Scientist: What surface does this 70-residue minibinder cover on its target, a WbqC-like protein from Cyclobacteriaceae?

The target sequence is: MNRAALSELMYLPPIEFFVAVSGFERLAFDPSAPYQKQTYRNRARILLANKVDTLTVPIHSGRKKMPYKDMRIDYSQKWKNVHLRGIQSGYGKAPFFEFYFPYFEAVFDKDLTFLWDMNWELLTVCLKLLGLNISLQEMENLEAVAHIDGLGGICDPKADFSARLFMTEVPYSQMFGRDFEPNLSVLDLLFCKGPESKVVLNLSKKINEQSVF

The starting binder is: ESILTRAAKGGVRRAETADPEQAEMFLLTLLFIARNFGDLPPEEREAIIRIAERRGVLTPEEVERLLREQ

Here is the predicted structure of the unmutated complex.
Amino acid sequence: MNRAALSELMYLPPIEFFVAVSGFERLAFDPSAPYQKQTYRNRARILLANKVDTLTVPIHSGRKKMPYKDMRIDYSQKWKNVHLRGIQSGYGKAPFFEFYFPYFEAVFDKDLTFLWDMNWELLTVCLKLLGLNISLQEMENLEAVAHIDGLGGICDPKADFSARLFMTEVPYSQMFGRDFEPNLSVLDLLFCKGPESKVVLNLSKKINEQSVF
Amino acid sequence: ESILTRAAKGGVRRAETADPEQAEMFLLTLLFIARNFGDLPPEEREAIIRIAERRGVLTPEEVERLLREQ
């Protein structure tokens, strides 16, 4: 029986997300779910020389409870140039940046209209570069599954990282600072560790410590 | 030239000048990407395989198999 999970589609998700999903063969998202503001759906944290910075994708205002799939990226703001320059500034000298960044840049250069579509394509790049063989599906296409684990709400930007139920901190060499900055965007892991990123994910798991899933 | 082809050429150039351990990691990373994305032109894929052969990263059997699969 293949393991499937229902989760949240996020912008360049935190490492915690990948730890949580790494044991699943299928991952489903609900495009009709109401969009929730001030979440990792349009925010990613990266490490810069002086700070942890938050990259925020601006979206057009709409009605309350608009479906996630309908949220449009606001290209009237220069967010894309800000994000790409920020990523270059933080990671341009990272060991694997030259190999991996063009795959992300290719998605940004499509200027996709909908946040959902951009996040889906960026997540696909992340999974491929991590070597995670996980099939992404919309919830309506998830069929004939005996059990679906619910992973909603696991990546709450307001929650204290030290209280995470399924992840332990596994430090690795980062581009800046003396102290390790945990649970940044997976970009931090990918650019700094490259092919070893999957090993870091595996070492970060808290196997059999929580049965709630 | 696509962005993805440019990345492959840059990585090959870096792998040619890196120390042996770093070069191995970069070449295996490039071959991993080429397999999973399927977007590398055959000539660039073969160039990576030949450099990996020269650097001792791939066995003669692996080289023959990978070149045949093109």

Colleague: It covers a largely hydrophobic patch of helices and loops. The binder's second helix lies across target F96, F99, Y100 and Y103 and reaches K128, L129 and P195, while its first helix meets target P95, P102 and Y103. Every structure and outcome here is a model's prediction, not an experimental measurement.

Scientist: In the first trial, is the binder predicted to bind better with M25Y?

Colleague: No, worse. Binder M25, in the second helix, rests against target F96. With tyrosine there is no reliable predicted pose, so I can only infer that a rigid ring fits poorly where flexible methionine sits. The starting design stays.

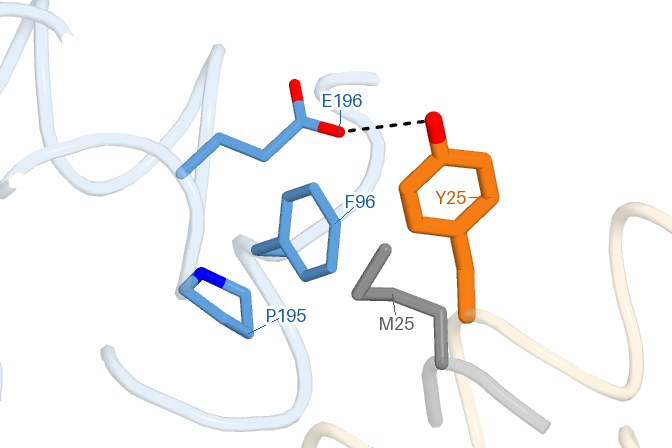
M25Y beside target F96, P195 and E196, with the old side chain gray, the new one orange and target residues blue. In every panel, a dashed line is a polar contact in that particular model; only those that persist from model to model count as bonds in the text.

Scientist: Does the I3H variant still hold onto the target as well as before?

Colleague: Yes, about as well, by prediction. Binder I3, early in the first helix, touches target P102. Histidine keeps that contact and adds target A106, while binder R14 picks up target E98. The extra contacts bring no clear benefit, so isoleucine stays.

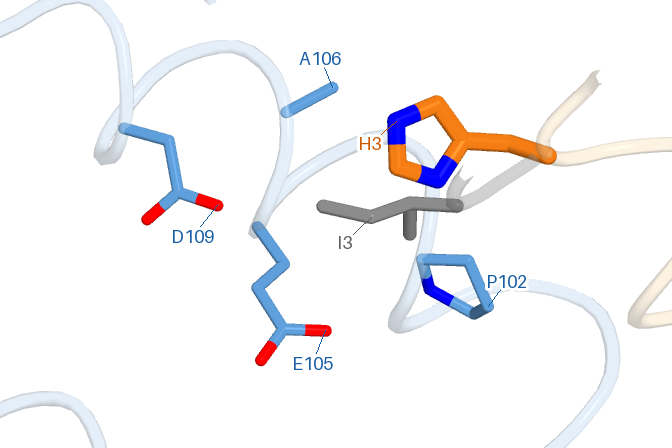
I3H with target P102, E105, A106 and D109.

Scientist: Can T29Y be regarded as beneficial for engaging the target?

Colleague: No, it is predicted to be detrimental. Binder T29, midway along the second helix, sits against target Y100 and P195. The tyrosine variant cannot be placed with confidence, perhaps because the ring needs more room than this spot offers.

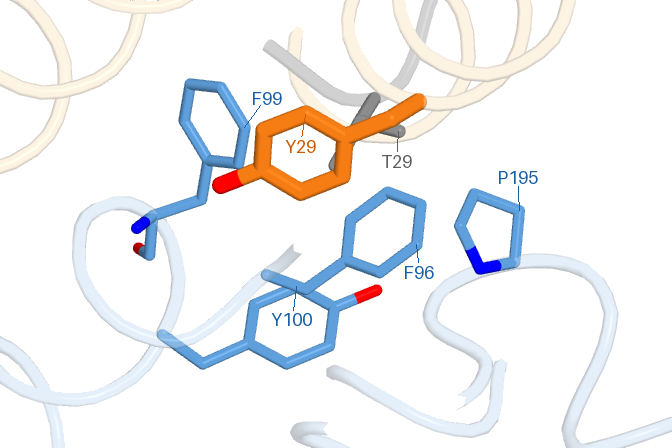
T29Y with target F96, F99, Y100 and P195.

Scientist: Does Q22R reduce the binder's affinity?

Colleague: Yes, it reduces the predicted affinity. Binder Q22, in the second helix, has no lasting contact with the target, and the arginine variant's pose is uncertain. The contacts don't explain this loss.

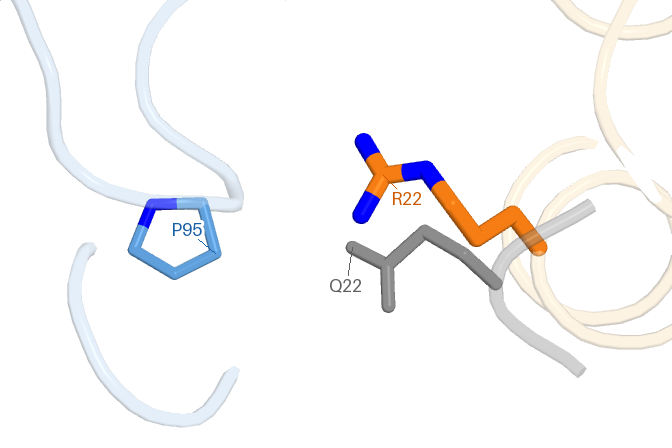
Q22R with target P95.

Scientist: Does the binder bind better with R14K?

Colleague: Yes, far better in the prediction. Binder R14, in the first helix, hydrogen-bonds to the backbone of target P95. Lysine keeps that bond and also lies against target E98 and F99. Elsewhere, binder L4 loses target Y103, and binder T29 loses target P195. Lysine carries the same charge on a smaller tip, which may help it settle in this version of the interface. R14K is carried forward.

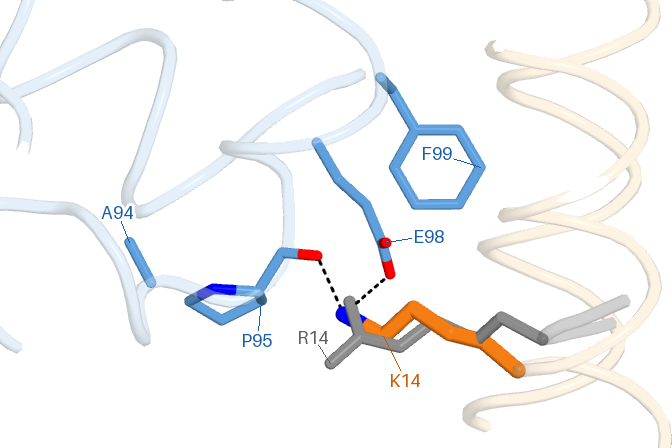
R14K with target A94, P95, E98 and F99.

Scientist: With I3V added to that design, does it still hold on as well?

Colleague: Yes, it is expected to hold about as well. Binder I3 now touches target P102 and Y103, and the shorter valine reaches both, so isoleucine's extra carbon seems dispensable. The mutation is not kept.

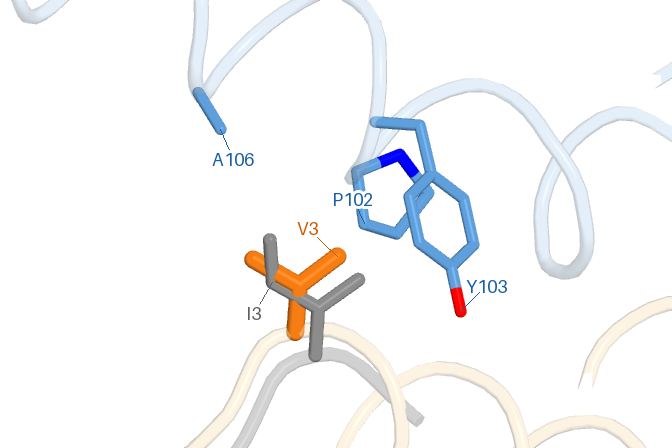
I3V with target P102, Y103 and A106.

Scientist: Can R6F be considered beneficial?

Colleague: No, it is computed to be detrimental. In the best design so far, binder R6 in the first helix leans on target P102 and forms a salt bridge with E105. Phenylalanine cannot pair with that negative charge and finds no stable contact in exchange, which probably accounts for the loss.

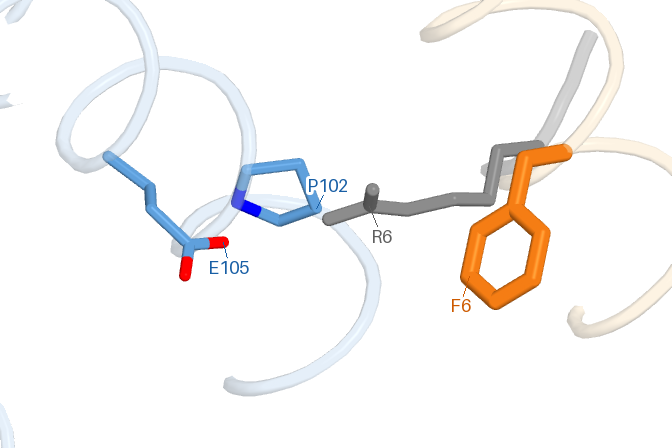
R6F with target P102 and E105.

Scientist: Does R6L reduce affinity for the target?

Colleague: Yes, the modelled affinity falls. Leucine likewise gives up arginine's contacts with target P102 and E105. Since both an aromatic and an aliphatic replacement fare worse, arginine's charge and reach are probably what matter. Binder R6 stays.

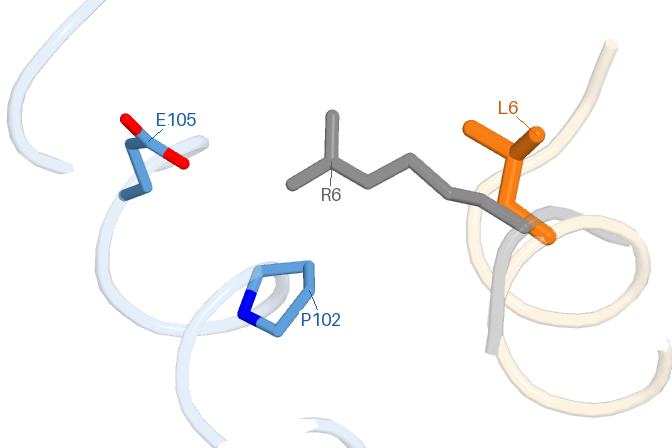
R6L with target P102 and E105.

Scientist: Is binding better with A7F?

Colleague: No, it is predicted to be far worse. Binder A7, in the first helix, only grazes target E98 and F99. Phenylalanine meets target P102 instead, and binder M25 loses target P195. A change reaching the other helix suggests that the ring shifts how the binder sits. A light contact need not mean there is space to fill.

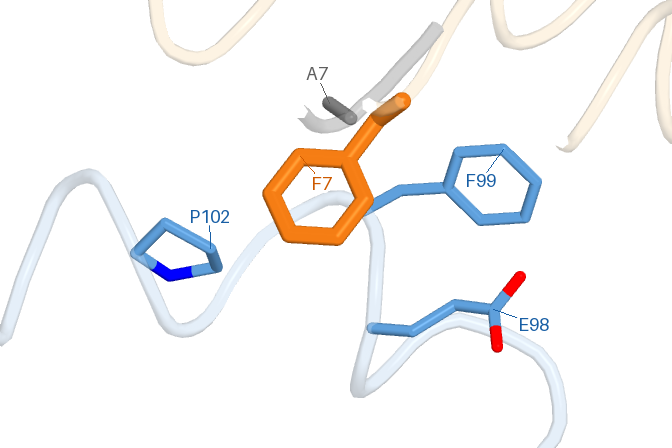
A7F with target E98, F99 and P102.

Scientist: Does the M25V variant keep its hold on the target?

Colleague: Yes, its computed hold is about the same. Binder M25 here touches target F96, P195 and E196. Valine keeps only F96, while binder I3 gains target A106. Taken with the tyrosine trial, this suggests the position tolerates a smaller hydrophobic group more readily than a large ring. Methionine stays.

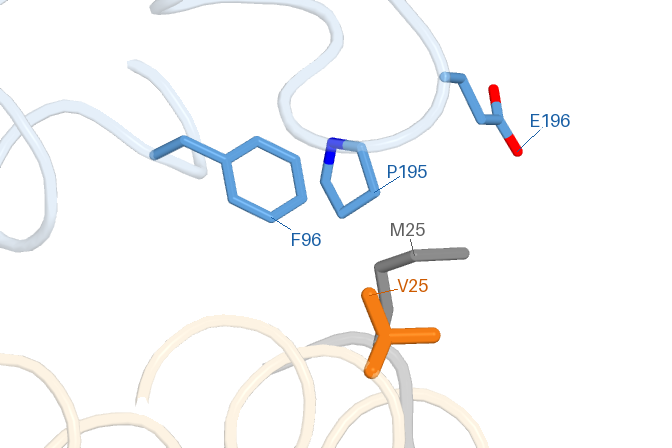
M25V with target F96, P195 and E196.

Scientist: Is I33L beneficial for engagement of the target?

Colleague: Yes, it is predicted to be beneficial. At binder position 33, in the second helix, both residues nestle against target F99, Y100 and Y103. Binder N36 gains a backbone hydrogen bond to target K128, while binder M25 loses target F96. Leucine has the same size but branches farther from the backbone, which may suit these rings better. I33L joins R14K in the best design so far.

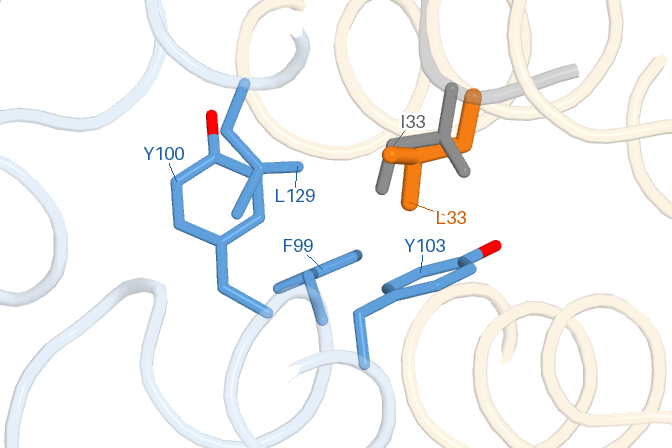
I33L with target F99, Y100, Y103 and L129.

Scientist: Does L30V reduce the binder's affinity?

Colleague: No, it raises the predicted affinity. Leucine and valine both touch target F99 from the binder's second helix, so the contact changes lie elsewhere. Binder R13 gains a salt bridge with target E98, and binder M25 and T29 gain target F96, although binder K14 loses its hydrogen bond to target P95. The shorter side chain may let its neighbours approach the target more closely. L30V is carried forward too.

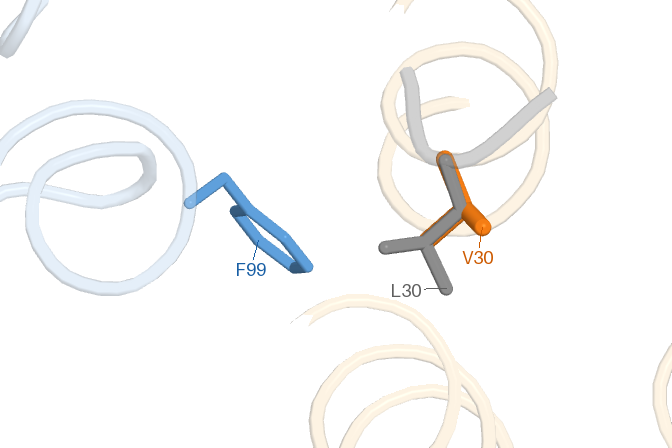
L30V with target F99.

Scientist: Does this design bind better with K14R, which restores the starting residue?

Colleague: No, the prediction is about the same. Binder K14 now lies against target E98 and F99 and forms a salt bridge with E98. Arginine keeps the bridge and trades the packing for a hydrogen bond to the backbone of target P95. Lysine's earlier advantage therefore seems to depend on the surrounding residues. It stays in place.

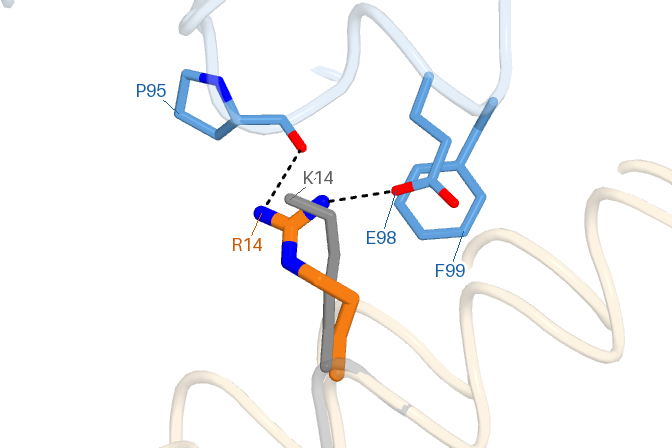
K14R with target P95, E98 and F99.

Scientist: Does the T29I variant still hold on as well as before?

Colleague: No, it is predicted to hold on far less well. Binder T29 now meets target F96, F99 and Y100, and isoleucine swaps Y100 for P195. Binder R13 loses its salt bridge with target E98, binder M25 loses target E196, and binder F26 loses target F96. As with tyrosine, extra bulk is a plausible cause, here apparently disturbing both helices.

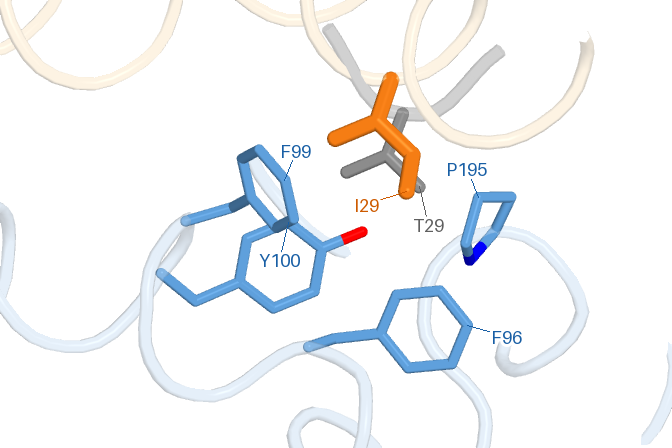
T29I with target F96, F99, Y100 and P195.

Scientist: Can L33F be regarded as beneficial?

Colleague: No, it is strongly detrimental in the prediction. Phenylalanine keeps leucine's contacts with target F99, Y100 and Y103 and adds L129, but binder T29 loses target F96. The contacts alone hardly explain so large a drop. The rigid ring may crowd a site that accommodates isoleucine and leucine. Leucine stays.

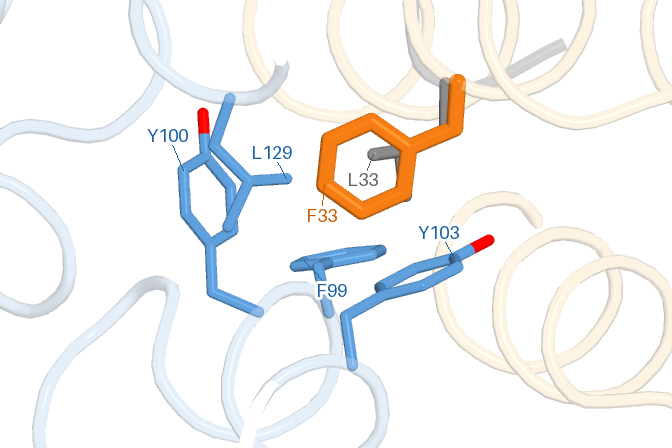
L33F with target F99, Y100, Y103 and L129.

Scientist: Which design ranks best overall?

Colleague: The one with R14K+L30V+I33L, which is predicted to bind far better than the start and has a confidently modelled interface.

Its sequence is: ESILTRAAKGGVRKAETADPEQAEMFLLTVLFLARNFGDLPPEEREAIIRIAERRGVLTPEEVERLLREQ

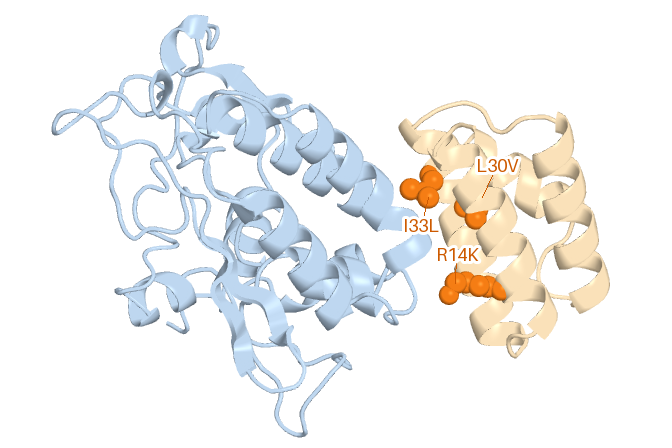
The whole final complex, with the target pale blue, the binder pale orange and the side chains of R14K+L30V+I33L as orange spheres.

Scientist: So what does this target want from a binder?

Colleague: The predictions favor a closely fitted hydrophobic helix over target F96, F99, Y100 and Y103. At its centre, the binder does best with modest side chains: threonine at 29, valine at 30 and leucine at 33. Binder F26, F32 and F37 pack around them, though no trial tests those positions.

On the first helix, the predictions favor positive charge near target E98 and E105. Binder R13 and either lysine or arginine at 14 pair with target E98. Arginine at binder position 6 outranks both hydrophobic replacements, although its salt bridge is not among the final design's contacts. Binder position 3 tolerates histidine or valine, and 25 tolerates valine.

The predictions argue against arginine at binder position 22, large rings at 7, 25, 29 and 33, and even isoleucine at 29. On this aromatic surface, they favor side chains that fit over those that simply add bulk.